# Nanobody substitutions against an HTH merR-type domain-containing protein

The target is an HTH merR-type domain-containing protein from Lactobacillaceae.

Target sequence: MKIDAVAKQFNISTATIRYYEREGLLGPVKRVNSIRQFESTDLDRIDFILCVKECGMTLGQIKYFLAIYQKGDDTIGERLTILQDQLVQSEEKVKQLKRSMQHLKTKIEDVKQLQVK

Starting nanobody, numbered sequentially along its chain: EVQLVESGGGVVQPGGSLRLSCAASGFTISDYSMYWYRQAAGIERELIAYILGKGGYDYVDSVKGRFTISRDNSENTMYLQMNSLRAEDTGLYYCARGVGFGFGKSVPVSAFKHWGQGTLVTVSS

Predicted complex (target, then binder):
């Protein structure tokens, strides 16, 4: 599968796919006559990168996670810890957002009182 | 509870078309890799096509150009459009939910925990 078809399927740019290869997250992708040819394992890797990016991981965290993932079952515990830590960070962001929403509700009520007066 | 319900099977002549549906409940279809398998009489289930959680898809060589996999995330439903049907396409068609993300053609059938009941496709003159 060529890079344009892959980009269309995943709804990402061809530049993003080249960036993932350059940064070592993907590949190296096989070339036939100097043209990238993506195989099912490359599609699996792109899907994985996009999934963990959606989970809130930074590029550096994704690189590390993929590196230990490739080492096999000996790293399952460490991979679980990384995902659990990301969940804790996400829960804390939700908690902070809820605090901000309560503060906003208070300010809305303050402004409403100005309308009555 | 996870449920998958296939529909759209039937009897068609060679060269005909069918559209199969796989309605999912109990999970969000775009969080998983989803698969179409086919089982002809006397053989094991064979992979036909898959769509990955983030949208990548592929087919086995025997159906490339004839079959199209798609999904509608708003309806939580996967589709298989089957065109130019042949007698060898006859079989029971199953959808399956993958075991996670990033698993394509290399997932063994024994790894799947969630299957639909199957929908029968018969191609005969």
């Amino acid at each position: 599968m060529k890079i344009d078809a892959v980009a269309k399927q995943f709804n990402i740019s061809t530049a993003t796919i080249r960036y993932y290869e350059r940064e070592g997250l993907l590949g190296p992708v096989k070339r036939v006559n100097s043209i990238r040819q993506f195989e099912s394992t490359d599609l699996d890797r792109i899907d994985f990168i996009l999934c963990v990016k959606e989970c809130g991981m930074t590029l550096g965290q994704i690189k590390y996670f993929l590196a230990i993932y490739q080492k096999g079952d000996d790293t399952i515990g460490e991979r679980l810890t990384i995902l659990q830590d990301q969940l804790v960070q996400s829960e804390e962001k939700v908690k902070q957002l809820k605090r901000s929403m309560q503060h906003l509700k208070t300010k809305i009520e303050d402004v409403k009182q100005l309308q009555v007066k | 509870e996870v449920q998958l319900v296939e529909s759209g099977g039937g009897v068609v002549q060679p060269g005909g078309s069918l559209r199969l549906s796989c309605a999912a409940s109990g999970f969000t279809i775009s969080d998983y890799s989803m698969y179409w398998y086919r089982q002809a009489a006397g053989i094991e289930r064979e992979l036909i096509a898959y769509i990955l959680g983030k949208g990548g898809y592929d087919y086995v060589d025997s159906v490339k150009g004839r079959f199209t996999i798609s999904r509608d995330n708003s309806e939580n439903t996967m589709y298989l459009q089957m065109n130019s049907l042949r007698a060898e396409d006859t079989g029971l068609y199953y959808c399956a939910r993958g075991v996670g993300f990033g698993f394509g053609k290399s997932v063994p059938v024994s790894a799947f925990k969630h299957w639909g009941q199957g929908t029968l496709v018969t191609v005969s003159s």

All structures and effects on binding are computed predictions, presumably reasonable guesses, and none has been measured.

## 1. Threonine in place of Tyr57

The binder's Tyr57, in the CDR2 loop, rests against target Gln9 and hydrogen-bonds to it through its own backbone. Gain, loss or no change from threonine here?

Result: A large predicted loss. No reliable bound arrangement emerges. Threonine could offer the same backbone bond, so the missing aromatic ring is the likelier cause.

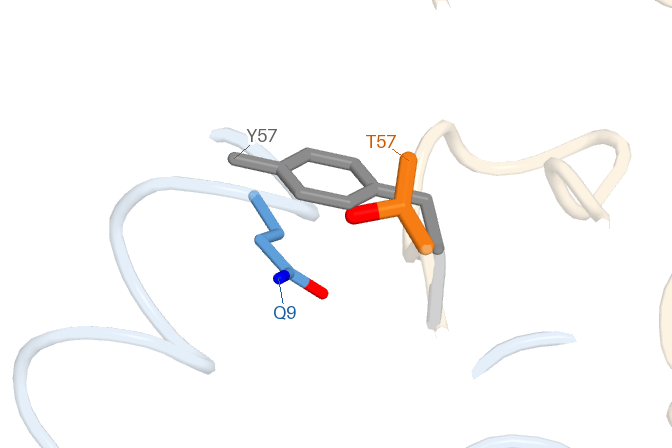
Threonine (orange) in place of Tyr57 (gray), overlaid on the parent pose, with target Gln9 in blue. The close-ups each come from a single predicted structure, whose polar contacts are dashed; some don't hold up in repeat predictions, and the text doesn't count them.

## 2. Arginine in place of Lys54

The binder's Lys54, in CDR2, lies against target Phe10, Asp47, Leu50 and Cys51. It also makes a backbone hydrogen bond to Asp47 and a salt bridge with target Glu54. Is arginine a gain-of-affinity substitution here?

Result: No, predicted affinity is about unchanged, and lysine stays. Arginine keeps the same contacts, plausibly because it too carries a positive charge on a long side chain.

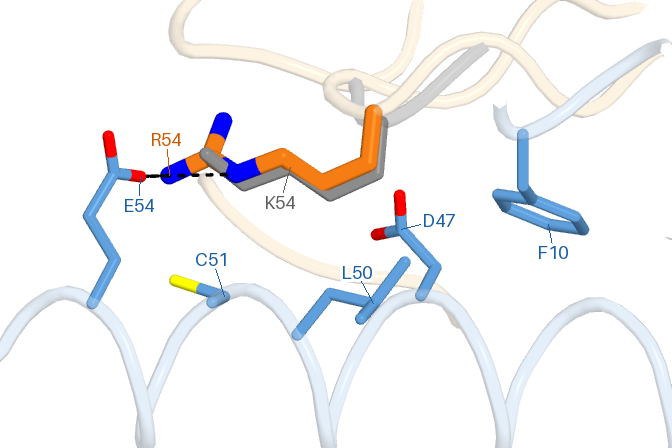
Arginine in place of Lys54, with target Phe10, Asp47, Leu50, Cys51 and Glu54.

## 3. Glutamine in place of Gly55

The binder's Gly55, in CDR2, only grazes target Gln9, Phe10 and Asp47. Does the glutamine design hold the target more tightly?

Result: Seemingly not; its modelled grip loosens greatly. Its placement on the target becomes uncertain. The loop may need glycine's backbone freedom, or may lack room for a side chain.

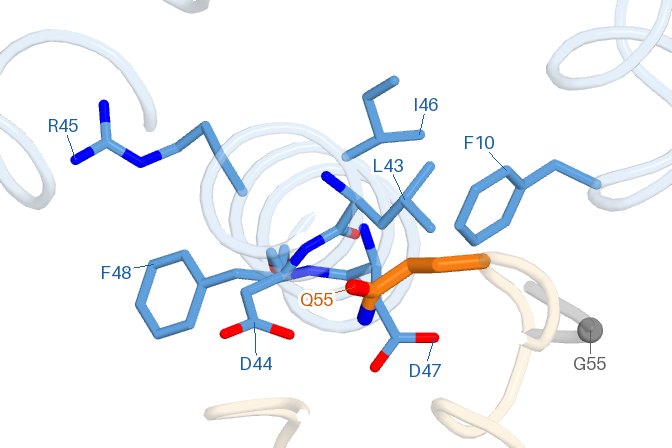
Glutamine in place of Gly55, overlaid on the parent pose, with target Phe10 and Leu43 through Phe48.

## 4. Isoleucine in place of Tyr57

The binder's Tyr57 leans on target Gln9. Hypothetically, would isoleucine make binding worse or better?

Result: Much worse, by prediction. The complex cannot be modelled with confidence. Hydrophobicity alone seems insufficient, perhaps because a branched side chain cannot reproduce the ring's flat face.

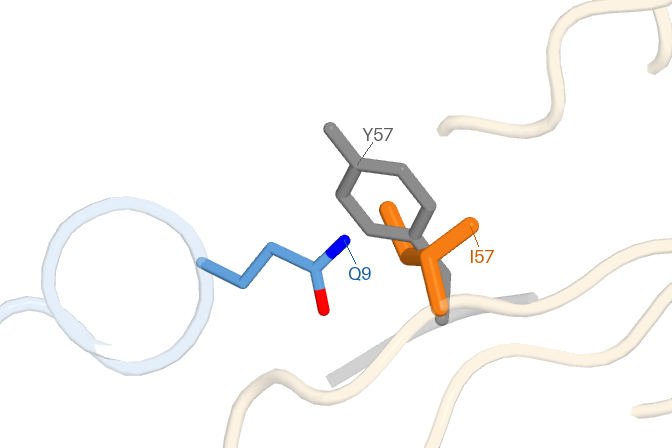
Isoleucine in place of Tyr57, overlaid on the parent pose, with target Gln9.

## 5. Glutamine in place of Tyr57

The binder's Tyr57 meets target Gln9 through packing and a backbone hydrogen bond. If the parent sequence acquires glutamine here, which way does binding move?

Result: Steeply downward, the prediction suggests. No dependable binding position is found. A flexible polar side chain apparently replaces the ring no better than threonine or isoleucine does.

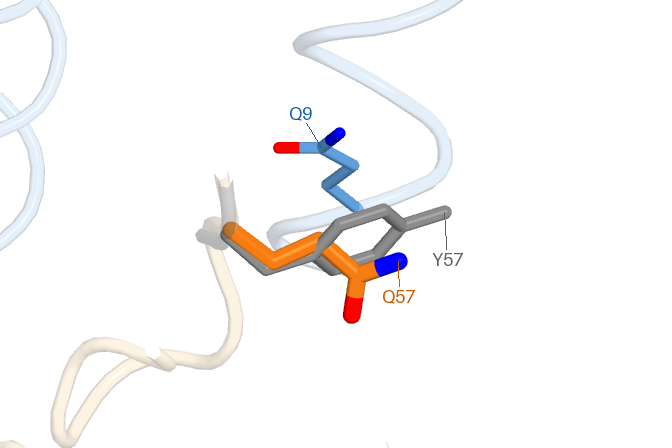
Glutamine in place of Tyr57, overlaid on the parent pose, with target Gln9.

## 6. Leucine in place of Phe101

The binder's Phe101, in the CDR3 loop, sits against target Phe48, Cys51 and Val52. What is the likely effect of leucine?

Result: A large computed loss in binding. The design has no convincing fit on the target. Leucine is still hydrophobic, but this nonpolar patch may need phenylalanine's greater reach or its aromatic contact with Phe48.

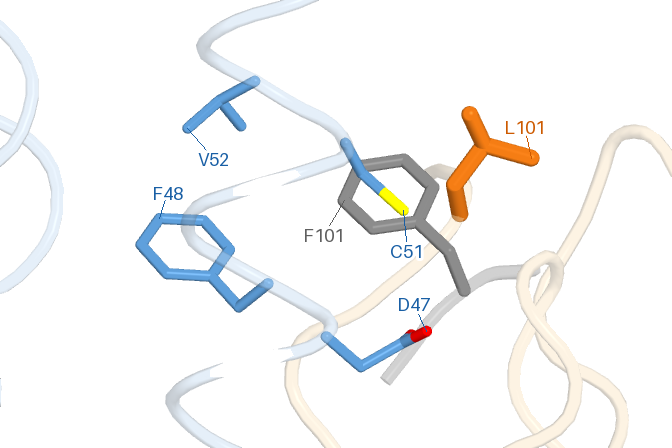
Leucine in place of Phe101, with target Asp47, Phe48, Cys51 and Val52.

## 7. Lysine in place of Gly55

The binder's Gly55 brushes target Gln9, Phe10 and Asp47. Gain, loss or no change from lysine?

Result: A large predicted loss. The bound geometry is left unresolved. Any attraction to the acidic Asp47 is presumably outweighed by crowding or loop strain.

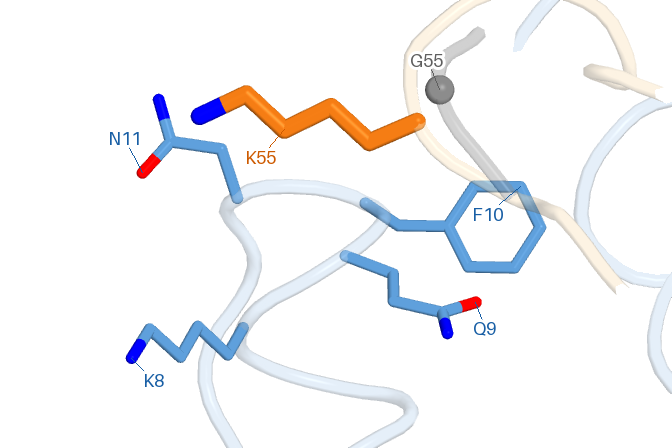
Lysine in place of Gly55, overlaid on the parent pose, with target Lys8 through Asn11.

## 8. Proline in place of Tyr57

The binder's Tyr57 lies against target Gln9, to which its backbone hydrogen-bonds. Is proline a gain-of-affinity substitution?

Result: No, expected affinity falls sharply. No trustworthy complex is obtained. Proline removes the aromatic ring and the backbone NH while restricting the loop, and any of these could contribute.

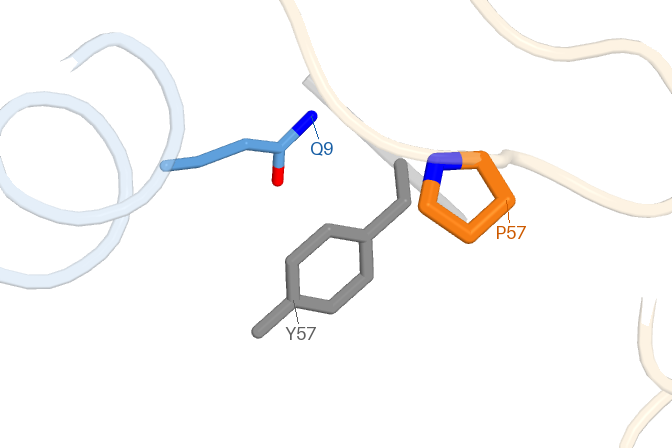
Proline in place of Tyr57, with target Gln9.

## 9. Serine in place of Gly53

The binder's Gly53, in CDR2, makes a backbone hydrogen bond to Asp47 on a target helix. Does the serine design hold on more tightly?

Result: Seemingly yes; its modelled grip is far tighter, and it becomes the parent sequence. Ser53 keeps the bond, and elsewhere binder Asp58 comes to rest on target Met1. The unchanged local contact does not explain so large a gain, though serine may steady the loop in a shape suited to binding.

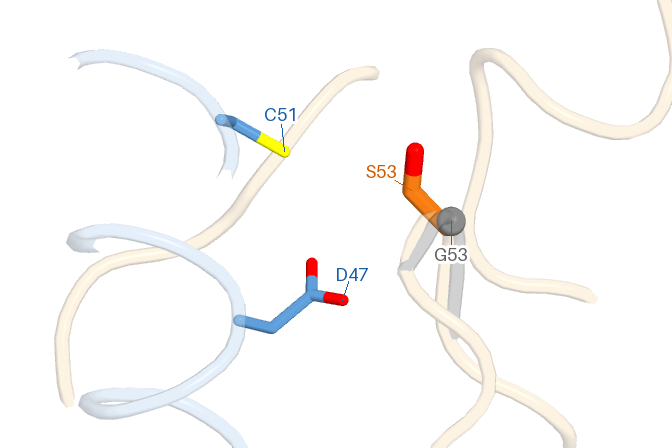
Serine in place of Gly53, with target Asp47 and Cys51.

## 10. Aspartate in place of Tyr50

The binder's Tyr50, in CDR2, has only marginal contact with target Ser40 and Leu43. Would aspartate make binding worse or better?

Result: Far worse, as computed. Where the binder sits becomes unclear. The ring may support the binder's own loops, and a negative charge may be unwelcome near a target helix bearing Asp44 and Asp47.

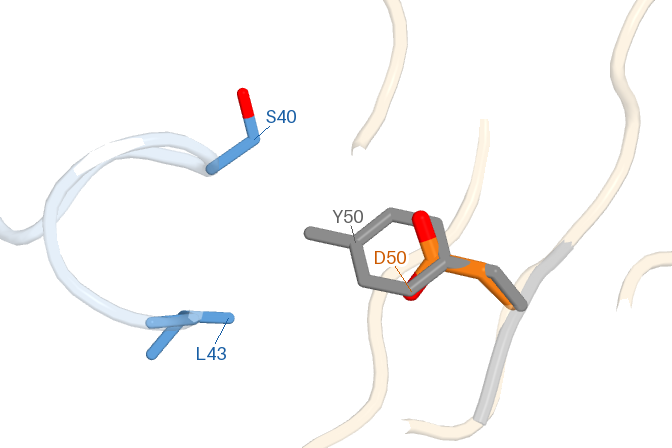
Aspartate in place of Tyr50, overlaid on the parent pose, with target Ser40 and Leu43.

## 11. Asparagine in place of Ser53

The backbone of binder Ser53 hydrogen-bonds to target Asp47. If the parent sequence acquires asparagine here, which way does binding move?

Result: Far downward, according to the prediction. The binder cannot be placed reliably. Since glycine and serine both fit, asparagine is probably too large for this spot.

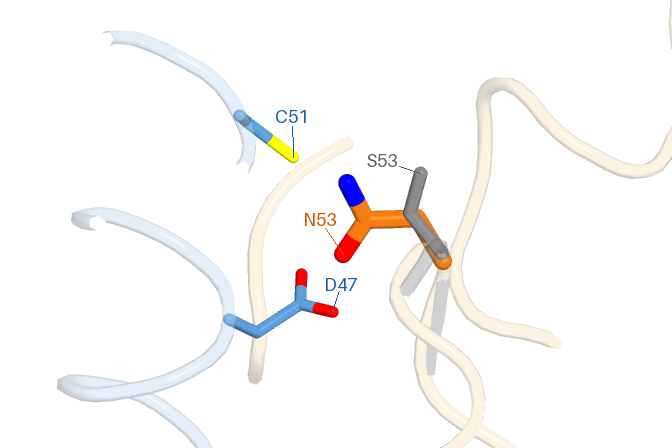
Asparagine in place of Ser53, overlaid on the parent pose, with target Asp47 and Cys51.

## 12. Leucine in place of Phe103

The binder's Phe103, in CDR3, presses against target Phe48 and Tyr69. What is the likely effect of leucine?

Result: A predicted gain in binding, so Leu103 joins Ser53 in the parent sequence. Leucine retains both contacts and adds a backbone hydrogen bond to target Arg45. The smaller hydrophobic side chain may let the loop settle closer to the helix.

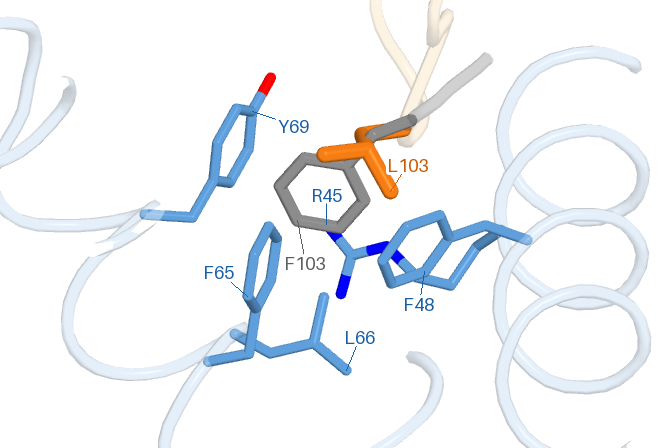
Leucine in place of Phe103, with target Arg45, Phe48, Phe65, Leu66 and Tyr69.

## 13. Glutamine in place of Gly104

In the current parent sequence, Gly104 of CDR3 just skims target Thr41, Asp44 and Arg45. Gain, loss or no change from glutamine?

Result: No real change is predicted, and glycine stays. Gln104 makes a backbone hydrogen bond to target Asp44, and binder Leu103 gains packing against target Arg45, but binder Lys54 loses its packing against target Asp47. These shifts may cancel.

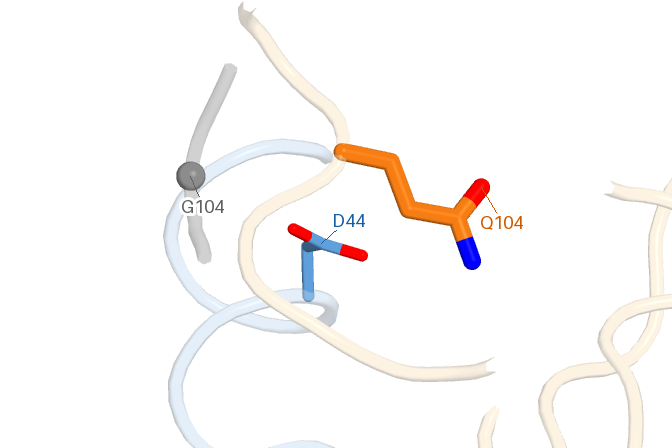
Glutamine in place of Gly104, with the parent binder overlaid on the new pose beside target Asp44.

## 14. Arginine in place of Lys54

The binder's Lys54 still contacts target Phe10, Asp47, Leu50 and Cys51 and pairs with target Glu54. With Ser53 and Leu103 in the binder, is arginine a gain-of-affinity substitution?

Result: No, it greatly reduces predicted affinity. Arginine preserves the packing, backbone bond and salt bridge, so the contacts do not explain the drop. The substitution is neutral in design 2, which suggests that this parent sequence is less tolerant of arginine's bulkier tip.

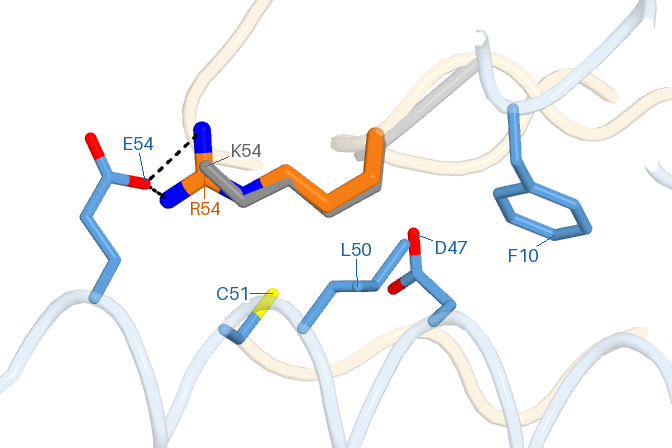
Arginine in place of Lys54, with target Phe10, Asp47, Leu50, Cys51 and Glu54.

## 15. Lysine in place of Leu52

The binder's Leu52, in CDR2, nestles against target Leu43 and Asp47. Does the lysine design hold on more tightly?

Result: Seemingly not; its computed grip is far looser. No clear binding mode remains. Although Asp47 offers an opposite charge, losing hydrophobic contact with Leu43 and partly burying an amine probably cost more.

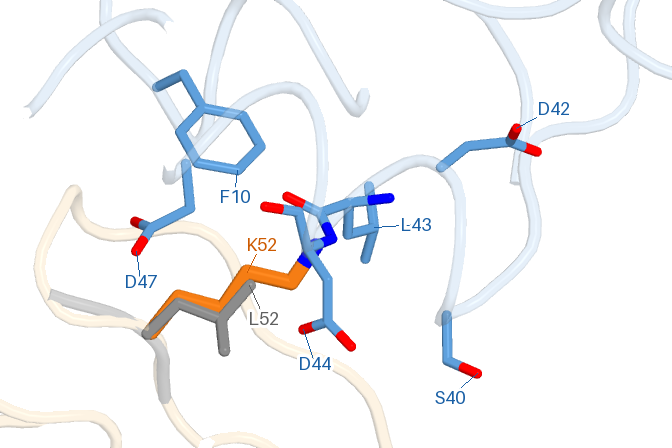
Lysine in place of Leu52, overlaid on the parent pose, with target residues including Leu43, Asp44 and Asp47.

## 16. Threonine in place of Gly55

The binder's Gly55 remains in faint contact with target Gln9, Phe10 and Asp47. Would threonine make binding worse or better?

Result: Much worse, as modelled. Thr55 does hydrogen-bond to the backbone of target Gln9, but that seemingly cannot repay the loss of glycine. As with glutamine and lysine, crowding or backbone strain is a plausible cause.

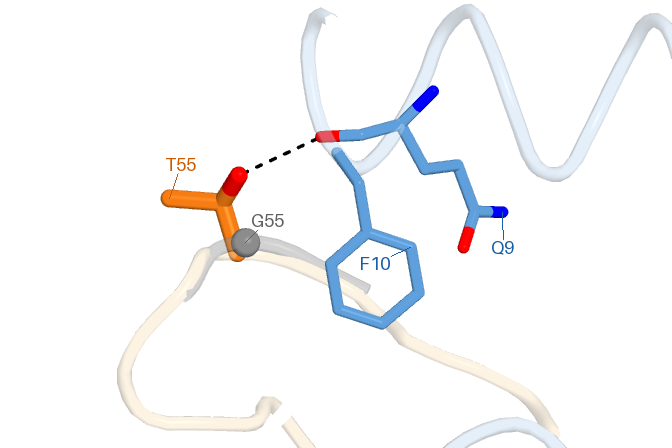
Threonine in place of Gly55, with target Gln9 and Phe10.

## 17. Threonine in place of Tyr57

The binder's Tyr57 retains its packing and backbone bond with target Gln9. If the current parent sequence acquires threonine here, which way does binding move?

Result: Sharply downward, by prediction. As in design 1, the bound arrangement is uncertain. The binder's Ser53 and Leu103 apparently do not make the ring dispensable.

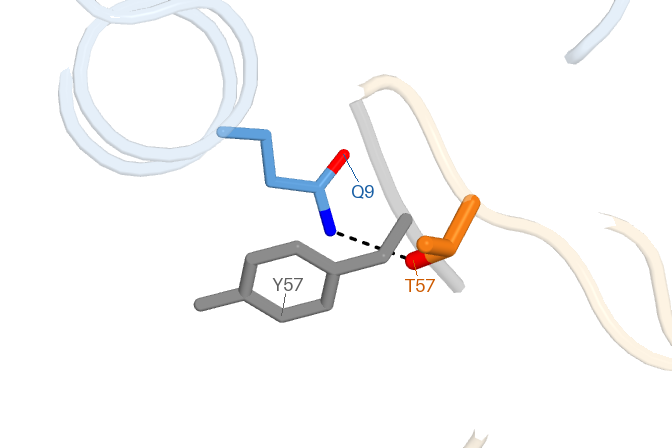
Threonine in place of Tyr57, with target Gln9.

## 18. Phenylalanine in place of Gly102

The binder's Gly102, in CDR3, now only grazes target Tyr69. What is the likely effect of phenylalanine?

Result: A predicted loss in binding, so glycine stays. Phe102 makes only glancing contact with target Asp44 and Tyr69. It probably costs loop flexibility without providing useful packing.

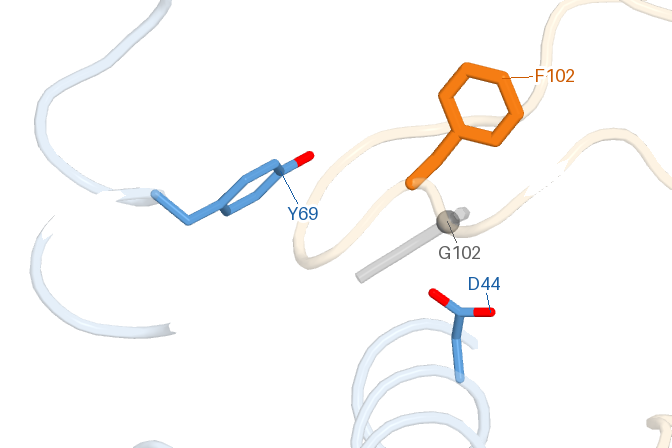
Phenylalanine in place of Gly102, with target Asp44 and Tyr69.

## What the predictions favor

The best overall is design 12, with serine in place of Gly53 and leucine in place of Phe103. It is predicted to bind far better than the starting nanobody, and its interface is modelled with confidence.

Final sequence: EVQLVESGGGVVQPGGSLRLSCAASGFTISDYSMYWYRQAAGIERELIAYILSKGGYDYVDSVKGRFTISRDNSENTMYLQMNSLRAEDTGLYYCARGVGFGLGKSVPVSAFKHWGQGTLVTVSS

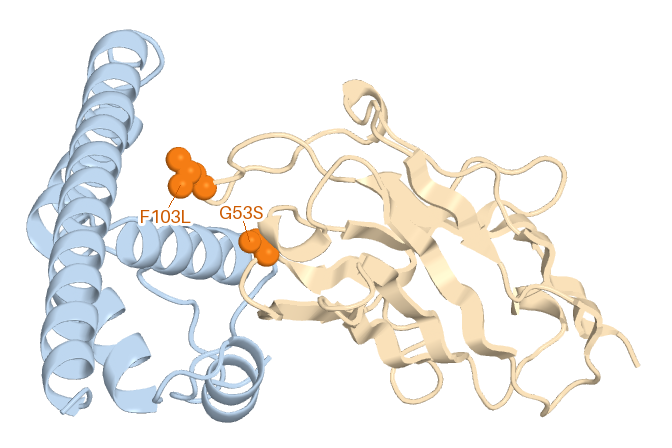
The final complex, with the target pale blue, the binder pale orange and the side chains of binder Ser53 and Leu103 as orange spheres.

In CDR2, the predictions favor a binder that gathers around target Asp47. Hydrophobic Leu52 covers that residue and target Leu43, while small Ser53 and the neighboring Lys54 hydrogen-bond to Asp47 through their backbones. Lys54 also reaches along target Phe10, Leu50 and Cys51 to pair with target Glu54. The binder's Gly55 is best left without a side chain, and its Tyr57 left to rest on target Gln9.

In CDR3, they favor hydrophobic side chains around target Phe48, sized to each position: phenylalanine over leucine at 101, but leucine over phenylalanine at 103. Binder position 104 accepts either glycine or glutamine.

On the binder, they disfavor added bulk at Ser53, Gly55 or Gly102, aspartate at 50, lysine at 52, the nonaromatic replacements tried at 57, and arginine at 54 once Ser53 and Leu103 are present.